# Interface edits in a nanobody against PrtN

The site on PrtN, a gammaproteobacterial transcriptional regulator of pyocin genes, posed a mixed chemical problem. Nonpolar side chains lay among acidic ones and exposed loop backbone, so a binder had to cover greasy surface without leaving buried polar groups short of partners. All structures and binding outcomes described here were computed, not measured.

Target sequence: MPRQETVELVYRIFGDVLVPLEQVRERWFRNLNKENFSKALACGRIALPVTTLDDSHKAMQFVALDHLAAYVDQRANQAG

Starting nanobody: EVQLAESGGGLVEPGGSLRLSCAASGRTSGIHIMGWGRQAPGKQRELVATILDSGITIYVDSVKGRFTISRDNAKNTVYLQMNSLKPEDTAVYYCNAVRRLTPYTARLSWGQGTQVTVSS

Backbone model:
Amino acid sequence: MPRQETVELVYRIFGDVLVPLEQVRERWFRNLNKENFSKALACGRIALPVTTLDDSHKAMQFVALDHLAAYVDQRANQAG
Amino acid sequence: EVQLAESGGGLVEPGGSLRLSCAASGRTSGIHIMGWGRQAPGKQRELVATILDSGITIYVDSVKGRFTISRDNAKNTVYLQMNSLKPEDTAVYYCNAVRRLTPYTARLSWGQGTQVTVSS
């Protein structure tokens, strides 16, 4: 469960409850191109759940706000 | 599909209060985020308040301390208590919900909106 202040920070950064996956890559994983970012997500090196909207538009992948905040908190805990 | 029904909007004087309600019906299992956005005339819709199934709430800075979001899980209903209302709060307020369908698939739904007008 993410901390309140982390949720507030991520919300301020992205301004959305479902953040397009490319925005996440551009802001937090710029060192990875789209293909390598996708592979890192698929294999679990980046522990960040990816969400596709139900209406099956393949180009539309998102990360939910709570999952982004949880990722940030998880990384901080692992470093410390 | 999830259907969201907002109520509680209206005309109120500056400094007044309103309580918005949003009832979710239909396929409501898996809803893990609910919240409120608003759109003033000629402006983009902005998120106002969000509540996670963990109970964590977030607010845009302009309403922090004045608005309170809460959720009644038994009724699948989210509320927005709006106090100390200002003319700049005038907007159509939309309820939203994110429902997780699978670990990898979700549905985002928006309601039809309810008008809030703050004017003397």

Residues are numbered sequentially along each chain, not by an antibody scheme. At the start, the binder's CDR2 loop lay against target Gln4, Val7 and Tyr11, while CDR3 reached target Leu18, Thr52 and Asp54. Each round applied two edits to the running best binder.

## Round 1

Thr50 to Ile with Ile58 to Met ranked lower than the starting design. Binder Thr50 had rested against target Val17, and Ile58 against target Val7 and Tyr11. The variant could not be placed reliably, so crowding by the larger or longer side chains was only a possible cause.

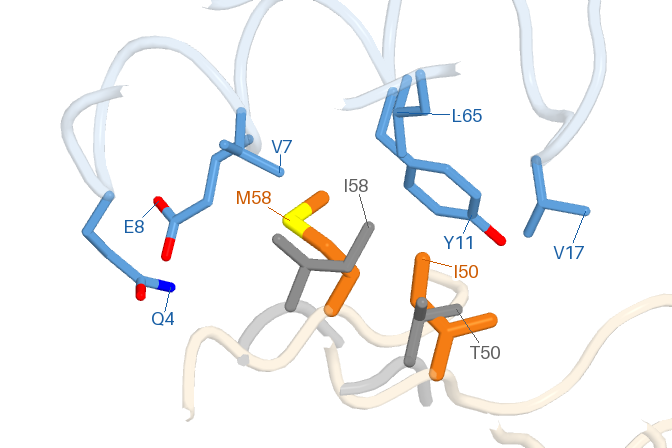
Thr50 to Ile and Ile58 to Met near target Val7, Tyr11 and Val17, with old side chains gray, new ones orange and target residues blue. The close-ups each come from a single predicted structure, whose polar contacts are dashed; the discussion ignores those that don't recur across predictions.

## Round 2

Ser54 to Asp and Ile56 to Leu sent computed binding sharply down. The serine had contacted target Met1, and the isoleucine target Pro2, Gln4 and Val7. No dependable pose emerged. A further acid beside binder Asp53, already close to target Asp66, may have been unfavorable.

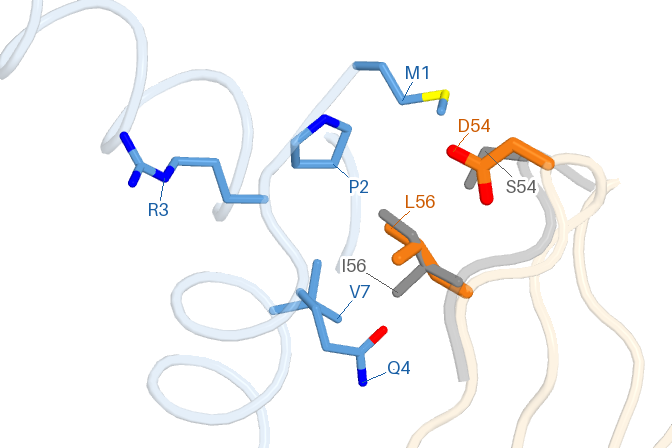
Ser54 to Asp and Ile56 to Leu beside target Met1, Pro2, Gln4 and Val7.

## Round 3

The predicted effect of Thr105 to Asp with Ala106 to Tyr was negative. Binder Thr105 had only grazed the target, whereas Ala106 had made backbone hydrogen bonds with target Thr52 and Asp54. The new placement was uncertain, but a bulky ring or an acid near this acidic loop could have disturbed that pairing.

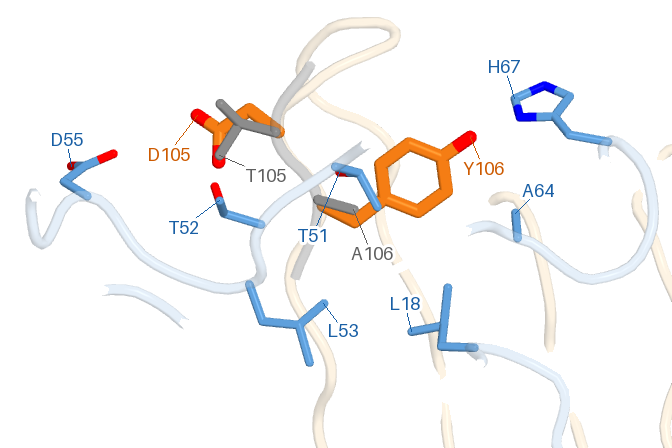
Thr105 to Asp and Ala106 to Tyr near target Leu18, Thr51, Thr52 and Asp55.

## Round 4

Ile58 to Val with Ala106 to Asp ranked far higher and became the running best. Binder Asp106 kept the backbone bond to target Thr52, though not to Asp54, and added contact with target Leu18 and a hydrogen bond to Thr51. The smaller valine still met target Val7 and Tyr11 and also reached Glu8, while binder Thr50 gained a hydrogen bond to target Tyr11. Better polar pairing plausibly helped, although neither edit was tested alone.

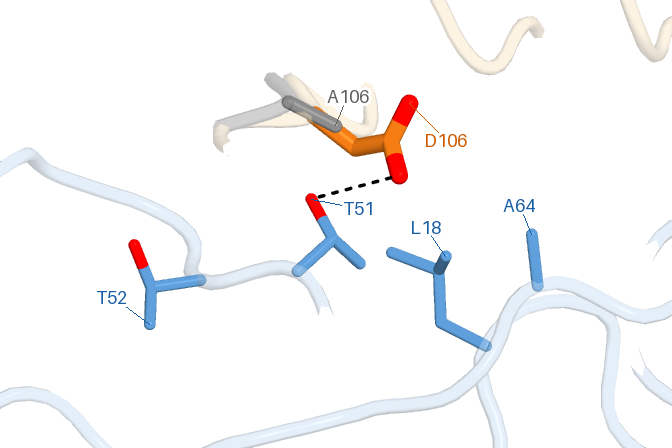
Ala106 to Asp among target Leu18, Thr51, Thr52 and Ala64.

## Round 5

With Tyr59 to Phe and Leu108 to Lys, computed binding went down. Either ring at binder position 59 only brushed target Tyr11. The lysine replaced marginal contacts with a salt bridge to target Asp16 and packing against Leu18, apparent gains that did not explain the decline.

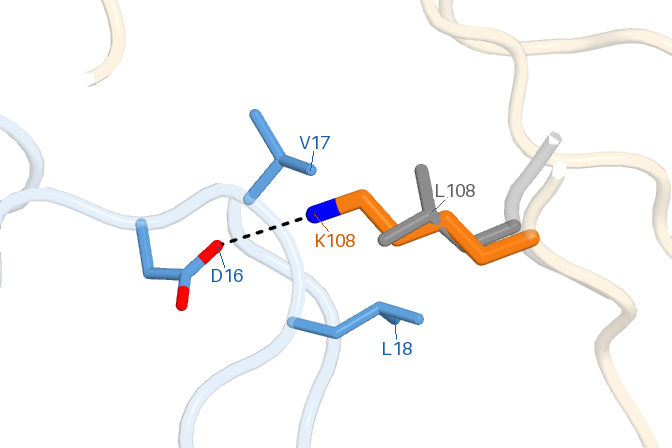
Leu108 to Lys beside target Asp16, Val17 and Leu18.

## Round 6

Ile33 to Tyr with Tyr59 to Met left the ranking about level and was not kept. Binder Tyr33 retained contact with target Val17 and Asp66 and added hydrogen bonds to Leu65 and Asp66, while the methionine stayed peripheral. Binder Thr50 lost its hold on target Tyr11, which may have offset the additions.

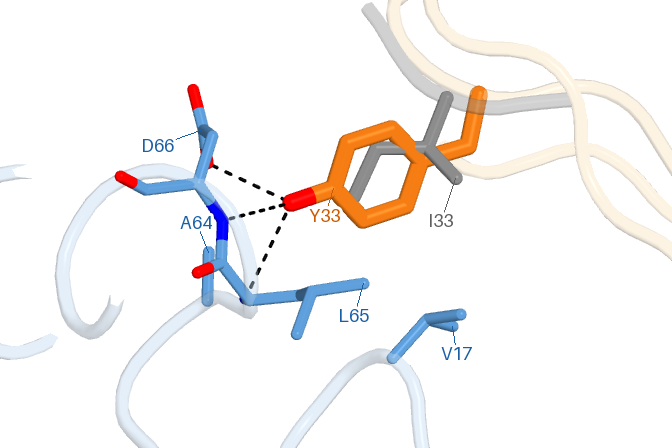
Ile33 to Tyr near target Val17, Leu65 and Asp66.

## Round 7

Pro103 to Met and Asp106 to Thr had a roughly neutral predicted effect, so the running best stood. Binder position 103 hardly reached target Val50 in either form. Threonine preserved the hydrogen bond to target Thr51 and the backbone pairing with Thr52, suggesting that a small polar residue could serve here without a charge.

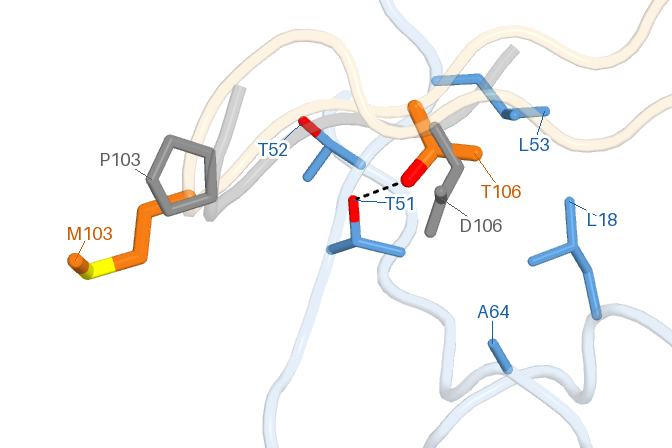
Pro103 to Met and Asp106 to Thr with target Leu18, Thr51, Thr52 and Leu53.

## Round 8

Val58 to Ala with Tyr59 to Arg ranked about the same and was set aside. The pose shifted, placing the alanine against target Asp16 and Val17 instead of the helix bearing Val7 and Tyr11, and the arginine found no steady partner. New contacts by binder His32 and Ile33 may have balanced losses at binder Leu47 and Thr50.

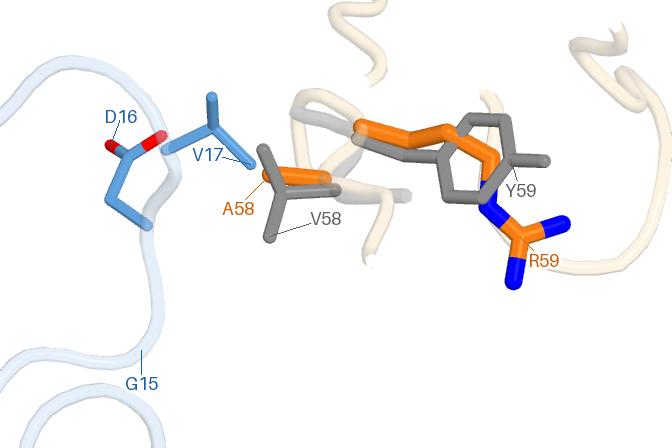
Val58 to Ala and Tyr59 to Arg near target Gly15, Asp16 and Val17, with the old binder laid onto the new pose.

## Round 9

Computed binding fell steeply with Leu52 to Arg and Tyr104 to Asn. The leucine had lain against target Val7 and Asp66, and the tyrosine's backbone had bonded to target Thr51 and Thr52. Both binding loops were thus altered at once, and without a trustworthy pose the cause remained unresolved.

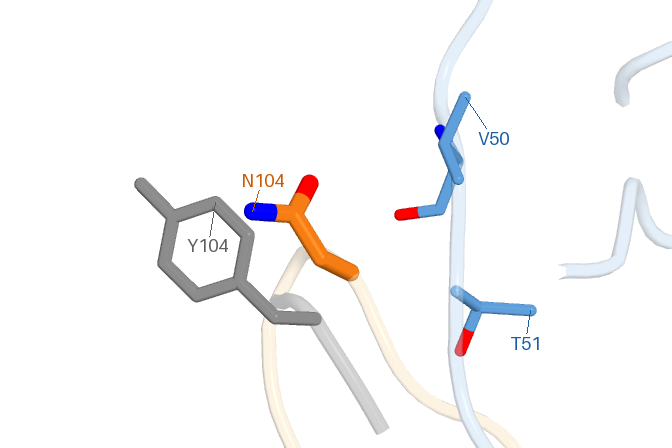
Tyr104 to Asn near target Val50 and Thr51, with the variant laid onto the earlier design's pose.

## Round 10

Val98 to Phe with Asp106 to Leu ranked lower. The phenylalanine extended its contacts to target Leu53, but the leucine covered target Thr51 without the aspartate's hydrogen bond. Binder Thr50 also lost its bond to target Tyr11. The added nonpolar bulk apparently did not repay these polar losses.

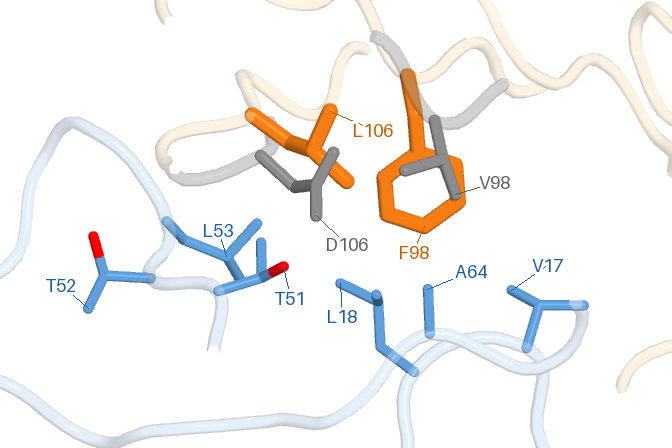
Val98 to Phe and Asp106 to Leu among target Val17, Leu18, Thr51 and Leu53.

## Round 11

Ile56 to Pro and Leu108 to Glu had a positive predicted effect, and both were carried forward. Proline kept the contacts with target Gln4 and Val7, perhaps while stiffening CDR2. Glutamate settled against target Leu18, which the leucine had only skimmed. The contacts explained the gain incompletely, since binder Thr50 lost its bond to target Tyr11 and binder Asp53 approached the like charge of target Asp66.

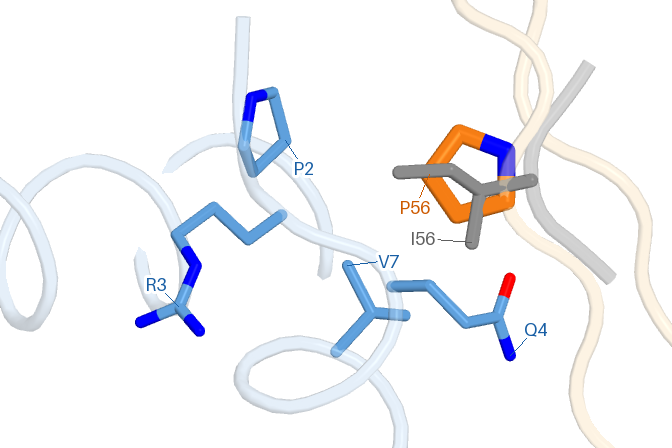
Ile56 to Pro beside target Pro2, Arg3, Gln4 and Val7.

## Round 12

Computed binding went up with Thr105 to Arg and Arg107 to Ser, giving a new running best. Where threonine had made little contact, binder Arg105 lay along target Leu53 and Asp54, hydrogen-bonded to the Leu53 backbone and formed a salt bridge with target Asp55. Binder position 107 made little contact before or after. A long cationic side chain meeting an acidic loop was the likelier explanation, though it was not isolated.

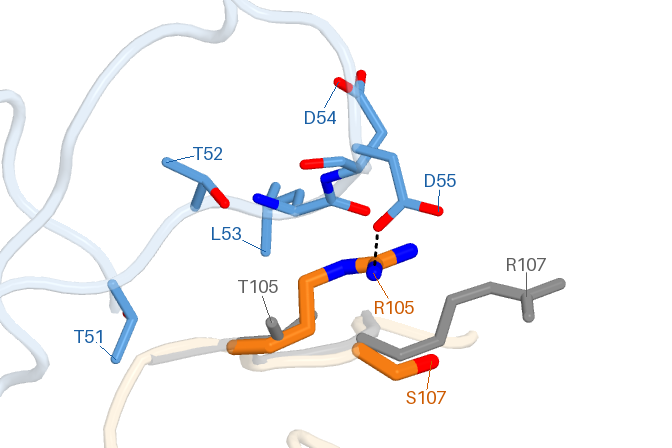
Thr105 to Arg and Arg107 to Ser along target Thr51 through Asp55.

## Round 13

Ile33 to Val with Asp106 to Tyr ranked far lower. The edits shortened a side chain that had met target Val17 and Asp66, and replaced a compact hydrogen-bond partner of target Thr51. As in round 3, a variant bearing Tyr106 had no reliable placement, hinting that the ring fitted poorly.

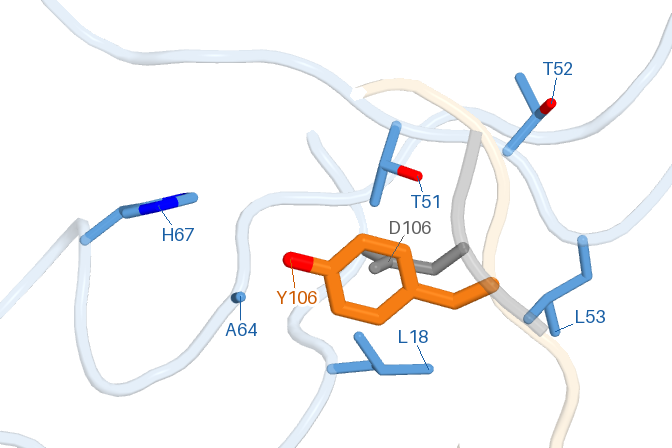
Asp106 to Tyr near target Leu18, Thr51, Thr52 and His67.

## Round 14

For Ser54 to Tyr with Asn96 to Asp, the predicted effect was strongly negative. The tyrosine engaged target Met1 and Pro2 more closely than serine had, bonding to the Pro2 backbone, while binder position 96 remained at the fringe of target Val17. Binder Arg105 lost its hydrogen bond to target Leu53, but the contacts did not account for so large a drop.

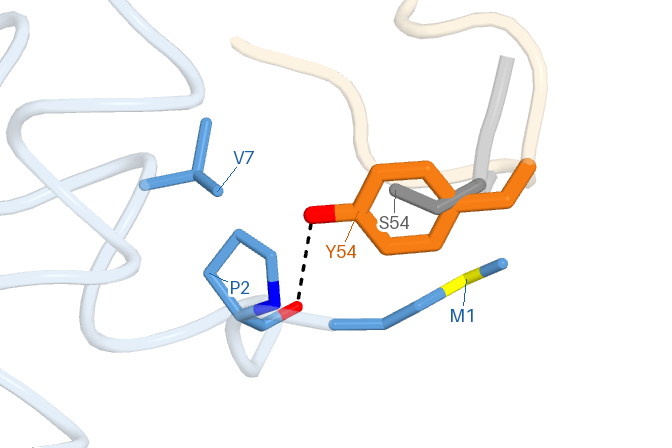
Ser54 to Tyr beside target Met1, Pro2 and Val7.

## Round 15

Tyr104 to Asp and Arg105 to Thr brought computed binding down. Backbone pairing between binder position 104 and target Thr52 survived. Threonine, however, kept only the contact with target Asp54, giving up the Asp55 salt bridge and the Leu53 hydrogen bond, consistent with a contribution from the arginine.

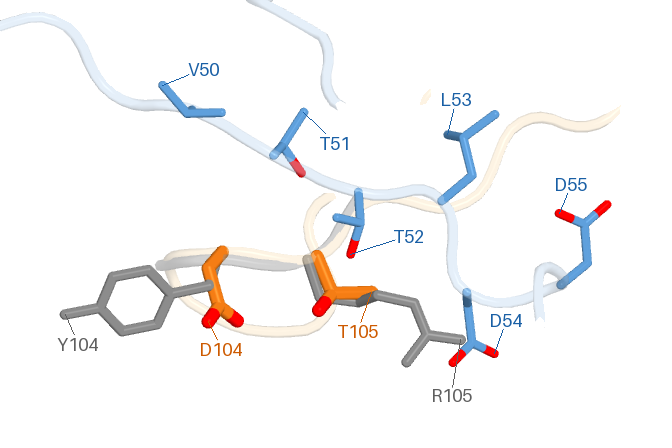
Tyr104 to Asp and Arg105 to Thr along target Val50 through Asp55.

## Round 16

Ser54 to Asn with Glu108 to Phe ranked much lower. The asparagine bonded to the backbone of target Pro2, and the phenylalanine reached target Leu53 as well as Leu18. Other contacts appeared, but binder Leu47 left target Asp16 and binder Val58 left target Val7. The local gains may have come at the expense of overall fit.

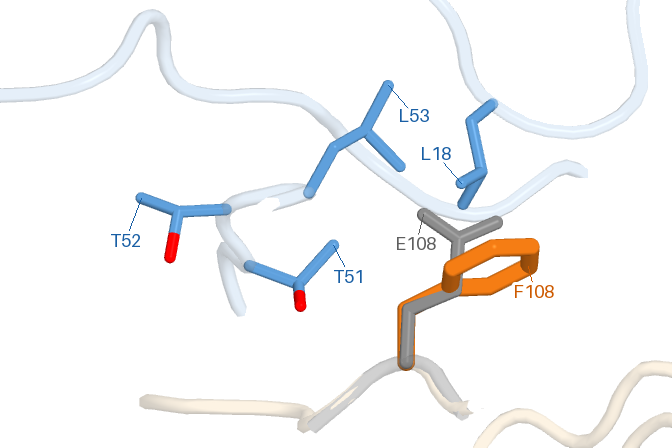
Glu108 to Phe near target Leu18 and Leu53, with the old binder laid onto the new pose.

## Round 17

Pro56 to Ile with Arg105 to Gly had a large negative predicted effect. Isoleucine met target Gln4 and Val7 as proline had, but glycine surrendered the arginine's grip on the acidic loop and may have loosened CDR3. Binder His32, Ile33 and Leu52 all lost contact with target Asp66, despite gains around target Tyr11.

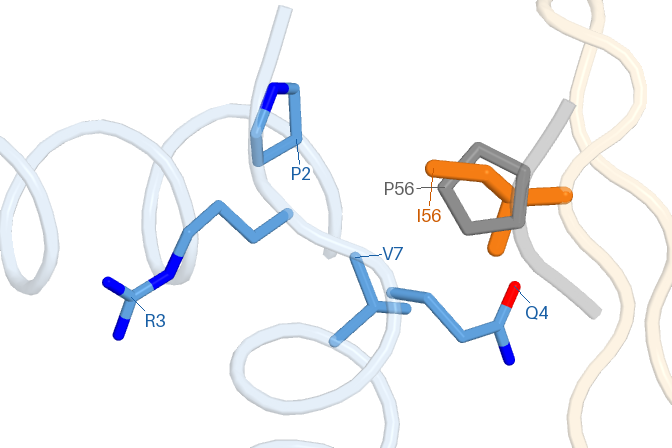
Pro56 to Ile beside target Pro2, Arg3, Gln4 and Val7.

## The resulting design and the target's preferences

The best design overall came from round 12 and ranked far higher than the start. It carried Ile56 to Pro, Ile58 to Val, Thr105 to Arg, Ala106 to Asp, Arg107 to Ser and Leu108 to Glu, and its interface was predicted with confidence.

Final nanobody: EVQLAESGGGLVEPGGSLRLSCAASGRTSGIHIMGWGRQAPGKQRELVATILDSGPTVYVDSVKGRFTISRDNAKNTVYLQMNSLKPEDTAVYYCNAVRRLTPYRDSESWGQGTQVTVSS

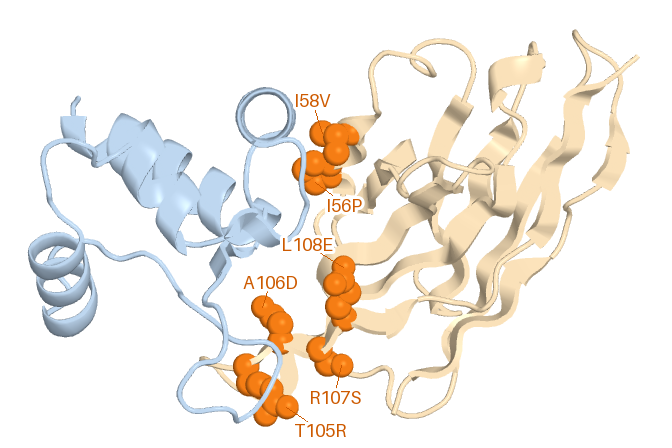
The whole final complex, with the target pale blue, the binder pale orange and side chains that differ from the start as orange spheres.

The predictions favored a CDR3 that paired its backbone with target Thr52 through positions 104 and 106. Around that anchor, they favored arginine at 105 for target Asp55, a small hydrogen-bonding residue such as aspartate or threonine at 106 for target Thr51, and glutamate at 108 beside target Leu18. Modest nonpolar side chains carried much of the rest: binder Leu52, Pro56 and Val58 covered the target helix around Val7, while binder Ile33 and Val98 covered target Val17 and Leu18. Binder His32 and Arg100 supplied hydrogen bonds to target Asp66 and His67, respectively.

The predictions disfavored binders with tyrosine or leucine at 106, lysine or phenylalanine at 108, loss of Arg105, or any tested replacement of Ser54. Because edits came in pairs, each of these preferences remained an inference, and extra contacts alone did not ensure a higher rank.